Side-chain replacements in a minibinder for SecB

The target is the protein-export protein SecB from Commensalibacter.

Target sequence: MSNKQHEEKTFFLPIIPVKDLVTNIEYIRELNVKIFNTPKVFLKVSPKSDITVTVNVNAQQIEKDYPQFEIIVILNCTSQKQLEDDDEPTSIFEIDLQYGAVVTLPTLKAANIEELLMIHAPELLFPEIRNIILNISRTSNLPSILLQPIDFAELWKEKKSTLKNKD

Starting binder sequence: NVEIEEKEVSVEHEGKIYKVPLRFKSKQNPDGTLDNILTIEFPPGFPEKLLKYILEDAFELVREFMEEQRRKAQ

The predicted pose of the binder on its target:
């Protein structure tokens, strides 16, 4: 059941089972890897670095009146370390990944389309995203990065609140 | 202050050749260190099962490039 701004929509829209959500194609849309302060960053040994991960999800209908969507997970992973003689943290790396998928739903008329696109599709994509980030860190001679699980339902809740304020 | 190098990795799969452009950008900081940026752009329709091989090859090239830049800066 979905809510509306003013209410006049029917409440009898079907629910698409989450198990029926499959991706037609997955791809890396863009990947940027930034290694800062070389070569010094490789020469100074530090036992600790802070890793910050931010994630955003965008969904866009590919063709009007057709239930096919592009889902893009936008991930930024940054690392910094505090060197003993410096006042400010030293940047180590930044990874920007846009990982996409195309999904086709059986209908545009279902109560749970937003949840499928903004929560469940990103959940399907995340294991490969995690593998990409891990592979980048190993290949770039950086400490191995294993992403923690992301609560995409909470992320979508926060984004919905923000969109009402920005628009 | 900015050096740019472009390379291309080619992979053949089922009779089709996929070309994956790599762009390296190096930007010098005031203290003489370099910030290095790698951009990888995958062509449309690139087979998902080949992602692992492209990433491994591309990142090995990136690692070799960054090591060479590190030696030059010493």
């Amino acid at each position: 059941m979905s809510n509306k701004q003013h209410e006049e929509k029917t409440f009898f829209l079907p629910i698409i089972p989450v198990k029926d959500l499959v991706t037609n194609i997955e791809y890396i849309r863009e990947l940027n890897v930034k290694i800062f302060n070389t070569p010094k960053v490789f020469l100074k040994v530090s036992p600790k670095s802070d890793i910050t991960v931010t994630v955003n999800v965008n969904a866009q209908q590919i063709e009007k009146d057709y239930p096919q969507f592009e889902i893009i997970v936008i991930l930024n992973c940054t690392s910094q370390k505090q060197l003993e003689d410096d006042d400010e943290p030293t940047s180590i790396f930044e990874i920007d990944l846009q990982y996409g998928a195309v999904v086709t739903l059986p209908t545009l008329k279902a109560a749970n389309i937003e949840e499928l696109l903004m929560i469940h599709a990103p959940e399907l994509l995340f294991p490969e995203i995690r593998n990409i980030i891990l592979n980048i860190s190993r290949t770039s001679n950086l400490p191995s990065i294993l992403l923690q699980p992301i609560d995409f339902a909470e992320l979508w809740k926060e984004k919905k609140s923000t969109l009402k304020n920005k628009d | 202050n900015v050096e740019i190098e472009e390379k291309e990795v080619s992979v053949e799969h089922e009779g089709k050749i996929y070309k994956v452009p790599l762009r390296f950008k190096s930007k010098q900081n005031p203290d003489g260190t370099l910030d290095n940026i790698l951009t990888i752009e995958f062509p449309p329709g690139f087979p998902e099962k080949l992602l692992k091989y492209i990433l491994e090859d591309a990142f090995e090239l990136v690692r070799e490039f960054m090591e060479e830049q590190r030696r030059k800066a010493q």

All structures here are computed, and the effects on binding are estimates that have not been tested by experiment.

Round 1. Flagging I40M+E60T: predicted binding is probably indistinguishable from that of the starting design, our first baseline. Binder position 40, in the third strand, trades a branched hydrophobic side chain for a flexible one, while position 60, in the helix, loses a negative charge. Neither design can be placed reliably on the target, so there are no contacts to compare. The baseline stays.

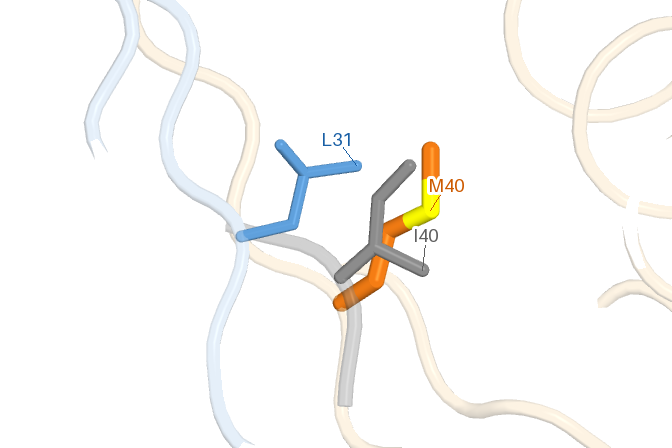
Binder replacement I40M beside target L31, with the old side chain in gray, the new one in orange and the target residue in blue. Each close-up shows one of several predicted models, with close polar atoms joined by dashes; the description keeps to bonds found in a majority of the models.

Round 2. I'd call R63H+A73I neutral for predicted binding. Both replacements lie in the binder's helix, where a long, positive arginine becomes histidine and a small alanine becomes a bulkier isoleucine. The binder still has no well-defined position on the target, so this says little about what either site prefers. Neither replacement is kept.

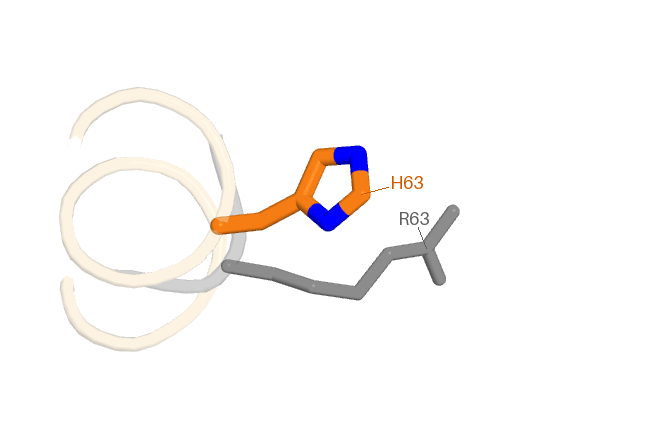
Binder replacement R63H, with the old binder laid onto the new pose and no target residue near enough to draw.

Round 3. Bottom line on L51Y: improved binding is predicted. With leucine at this helix position the binder's placement is uncertain, whereas tyrosine rests against target I28, E128 and I132 and forms a hydrogen bond to E128. Tyrosine combines a broad nonpolar ring with a polar tip, which plausibly suits a patch where isoleucines lie beside an acidic group. L51Y enters the baseline.

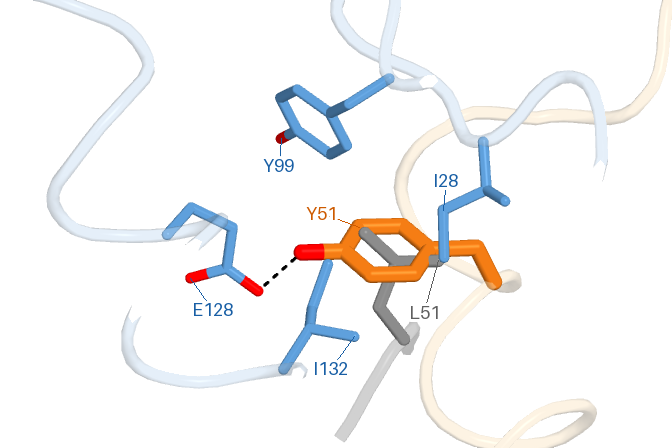
Binder replacement L51Y with target I28, Y99, E128 and I132.

Round 4. Flagging D35S: binding is predicted to be far looser than the baseline's. Binder D35, in the third strand, lies against target F36 and hydrogen-bonds to the backbone of target N37. With serine, the complex no longer has a dependable arrangement. Serine can form hydrogen bonds too, but it is shorter and uncharged, and may be unable to reproduce this one. D35 stays.

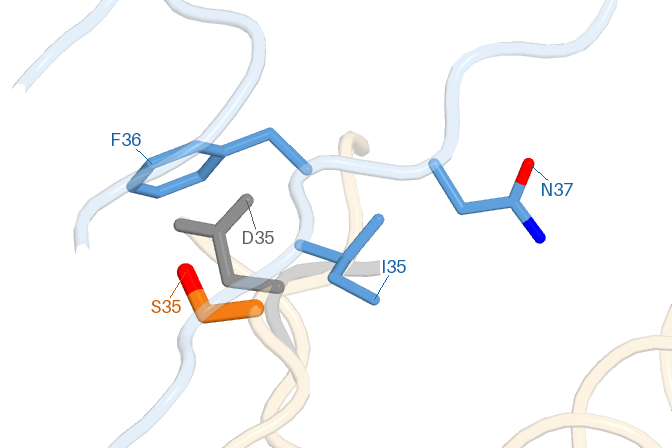
Binder replacement D35S with target I35, F36 and N37.

Round 5. I'd call E48A a predicted winner for binding the target. Binder E48, in the helix, presses against target E26, bringing negative charges together. Alanine still touches E26, adds contact with target Y99, and makes a main-chain hydrogen bond with E26. The likely explanation is that removing charge and bulk relieves repulsion and lets the backbones approach. E48A is carried forward.

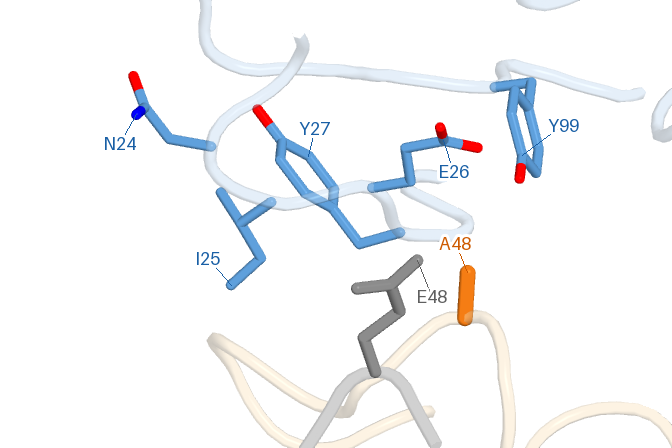
Binder replacement E48A with target N24, I25, E26, Y27 and Y99.

Round 6. Bottom line on A48Q+Y51F: poorer binding is expected. In the binder's helix, Q48 hydrogen-bonds to target Y99 but gives up alanine's packing and its backbone bond with target E26. F51 touches target I28 and I132, just as Y51 does in the current baseline. The contacts thus suggest that position 48 dislikes a long side chain even without a charge, although the paired change cannot rule out a cost from losing the tyrosine hydroxyl. Both replacements are dropped.

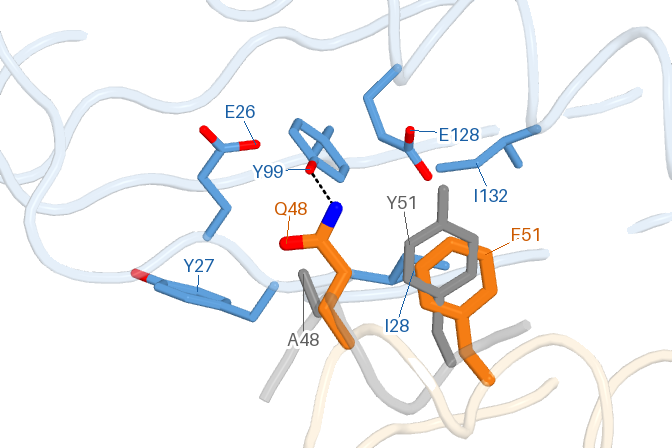
Binder replacements A48Q+Y51F with target E26, Y27, I28, Y99, E128 and I132.

Round 7. Flagging D35M: probably looser than the baseline, as modelled. Methionine preserves the contact with target F36 but loses the hydrogen bond to the backbone of target N37. Its neighbours suffer too: binder L34 loses its backbone bond with target T38, and binder N36 loses hydrogen bonds to T38 and to the backbone of target I35. Taken with the serine result, this suggests that aspartate's particular reach and polarity hold this stretch of strand in place. D35 stays again.

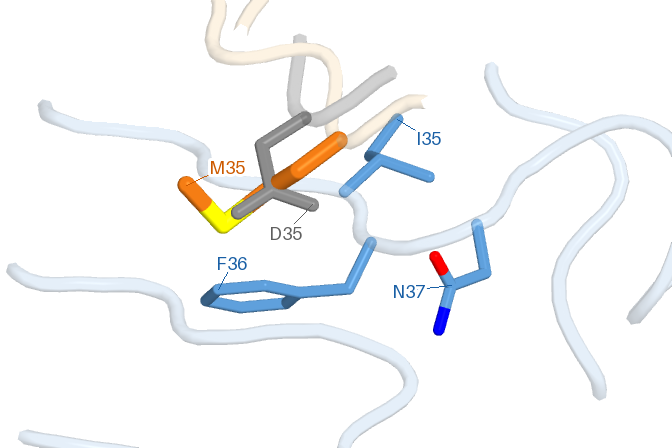
Binder replacement D35M with target I35, F36 and N37.

Round 8. I'd call F65I a winner for computed binding. Binder F65, in the helix, only grazes target T38, and the smaller isoleucine makes no lasting contact with the target. The contacts do not explain the gain, though a change in the binder's own packing is one possibility. F65I joins the baseline.

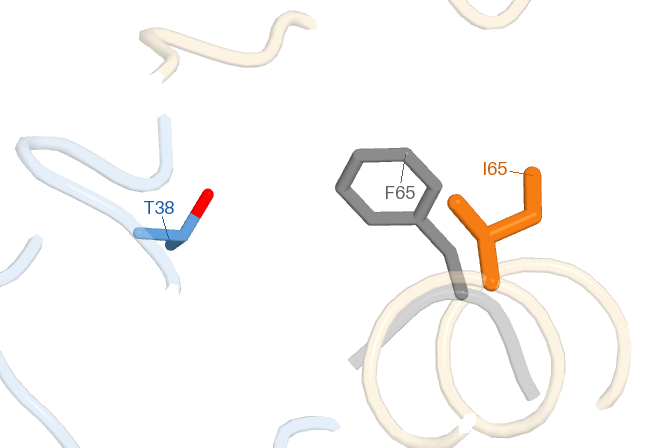
Binder replacement F65I with target T38.

Round 9. Bottom line on N36Q: much poorer predicted binding. Binder N36, in the third strand, pairs its backbone with target I35, while its side chain hydrogen-bonds to the I35 backbone and to target T38. Glutamine retains the backbone pairing, but its side chain merely leans on T38, and the bond from binder Q69 to T38 also disappears. Both residues carry an amide, so glutamine's extra methylene probably pushes that group out of position. N36 stays.

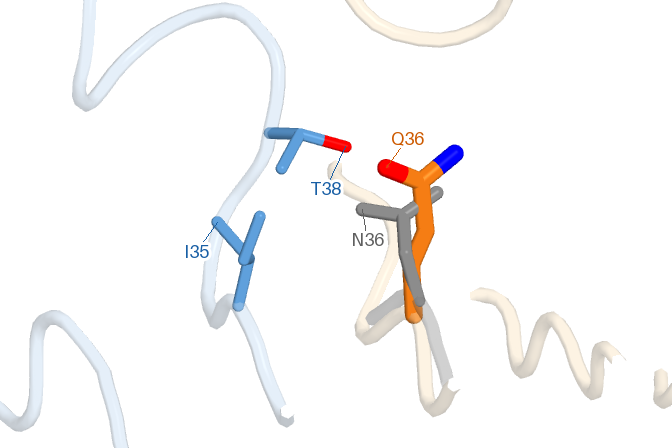
Binder replacement N36Q with target I35 and T38.

Round 10. Flagging L38F: modelled binding is probably no different from the baseline's. With either residue, this position in the binder's third strand makes a backbone hydrogen bond with target V33. That bond does not involve the side chain, and the larger ring finds no new target contact, which may be why little changes. The baseline keeps L38.

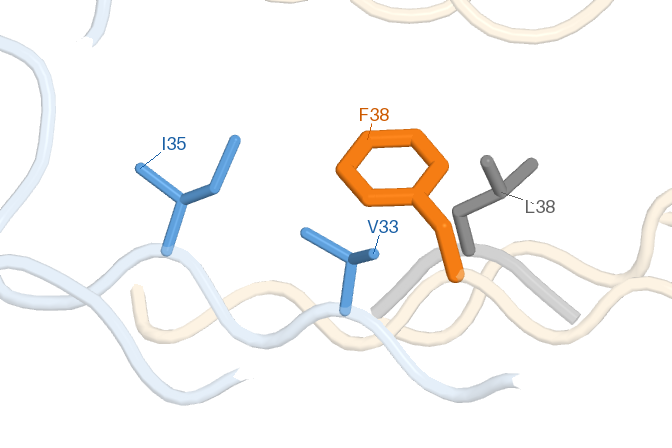
Binder replacement L38F with target V33 and I35.

Round 11. I'd call I40F+G45L a winner for predicted binding. In the binder's third strand, I40 only brushes target L31, whereas F40 settles against it and pairs with its backbone. Binder position 45, in a loop, has no persistent target contact here as either glycine or leucine. The visible gain is at position 40, but this round alone cannot divide the credit. Both replacements are carried forward.

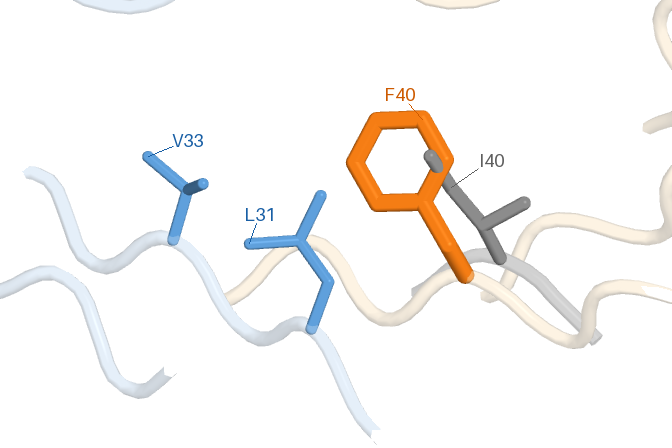
Binder replacement I40F with target L31 and V33.

Round 12. Bottom line on R63F+R70E: binding is computed to improve. In the binder's helix, R63 hydrogen-bonds to the backbone of target T139, while F63 instead lies against target S140 and N141. Position 70 touches target P39 with either charge. Elsewhere, binder L55 gains contact with T139, binder M66 leaves target I35, and binder Q69 loses its hydrogen bond to target T38. The helix may be settling into a better fit, though neither replacement is tested alone. Both enter the baseline.

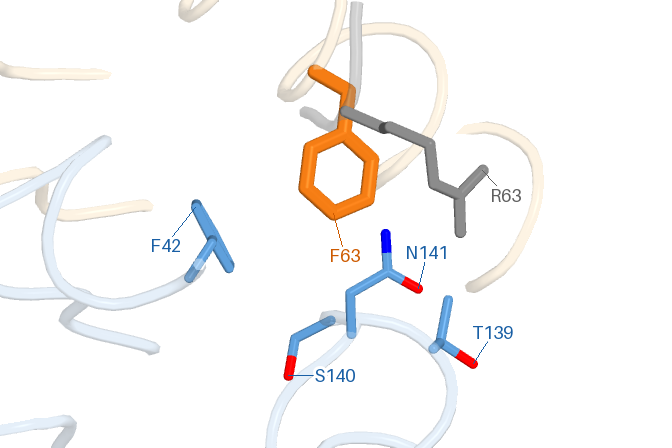
Binder replacement R63F with target F42, T139, S140 and N141.

Round 13. Flagging V62F: probably tighter than the baseline, by prediction. Valine at this position in the binder's helix has no consistent contact with the target, but phenylalanine reaches target I35. The larger ring presumably spans a gap and covers hydrophobic surface that valine leaves open. V62F is kept.

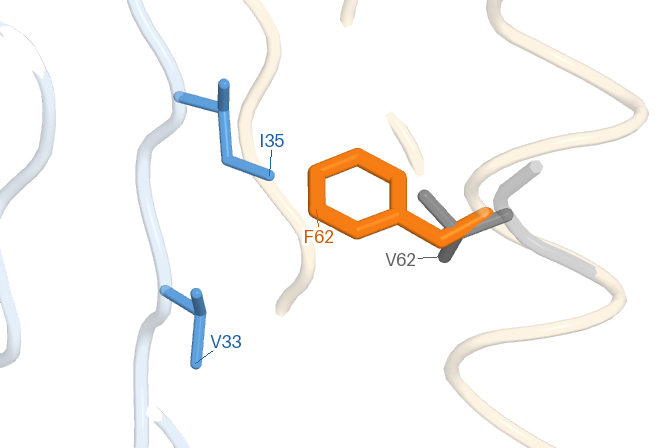
Binder replacement V62F with target V33 and I35.

Round 14. I'd call F40I a predicted loser for binding the target. Restoring isoleucine in the binder's third strand preserves both the packing and the backbone bond with target L31, yet binder F46 loses its backbone bond with target I28. The ring may therefore help position the adjoining loop. Because binder L45 remains, this comparison shows that F40 contributes in its own right. F40 stays.

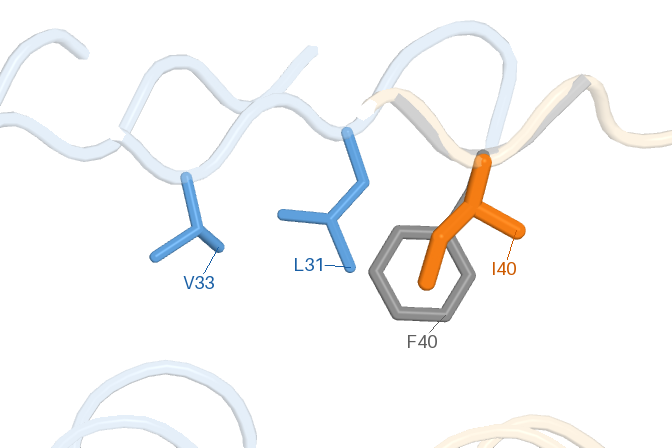
Binder replacement F40I with target L31 and V33.

Round 15. Bottom line on T33L+T39Y: binding is expected to be about the same. Both sites lie in the binder's third strand. L33 keeps threonine's contacts with target N37 and K40 but lacks its hydrogen bond to N37. Likewise, Y39 still touches target N32 without bonding to it. These bonds may add little, since water offers similar partners, or the larger side chains may make up for their loss. Neither replacement is kept.

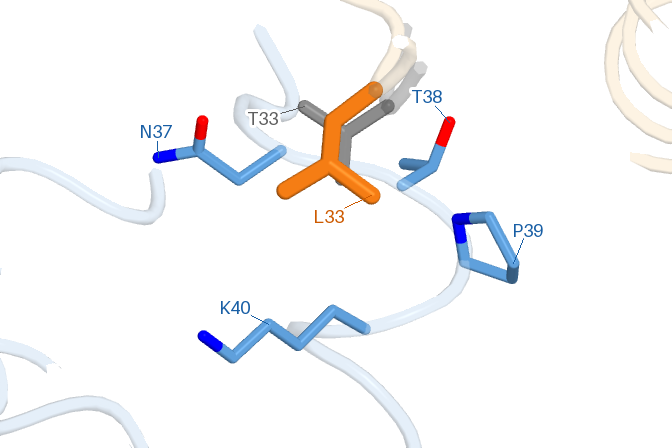
Binder replacement T33L with target N37, T38, P39 and K40.

The best design overall is the baseline set in round 13. It carries I40F+G45L+E48A+L51Y+V62F+R63F+F65I+R70E, has a confidently modelled interface, and is predicted to bind far better than the starting design.

Final binder sequence: NVEIEEKEVSVEHEGKIYKVPLRFKSKQNPDGTLDNILTFEFPPLFPAKLYKYILEDAFELFFEIMEEQERKAQ

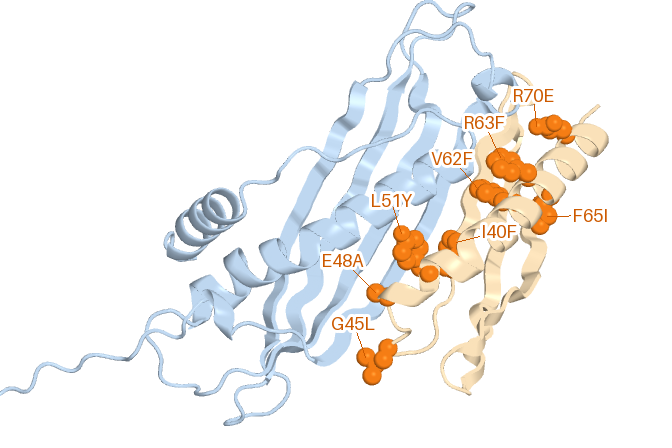
The whole final complex, with the target in pale blue, the binder in pale orange and the side chains that differ from the start as orange spheres.

Against this target, the predictions favor a binder strand that pairs backbone to backbone along target L31 to T38. Binder L34, N36, L38 and F40 provide that pairing, and F46 and A48 extend it to target I28 and E26. Binder positions 35 and 36 do best with aspartate and asparagine, whose short polar side chains bond to the target's backbone. Position 40 prefers phenylalanine to isoleucine, while the replacements tried at 33, 38 and 39 make little difference. In the final model, the binder's loop adds hydrophobic contacts, with F42 on target I28 and L31, and L45 on target I25 and Y27.

The predictions also favor a helix with a largely aromatic, hydrophobic face. Binder Y51 covers target I28 and I132, with target N135 as its hydrogen-bond partner in the final model. Binder L55 and F59, which are never varied, lie over target I136 and T139. Binder F62 reaches target I35, and binder F63, tested only together with E70, meets target F42, S140 and N141. Binder position 48 does best when small and uncharged.

The predictions argue against a negative charge, and probably any long side chain, next to target E26. They also argue against shrinking the binder's rings at 40 and 62, and most strongly against disturbing binder D35 or N36, where even a modest chemical change can bring a large predicted loss of binding.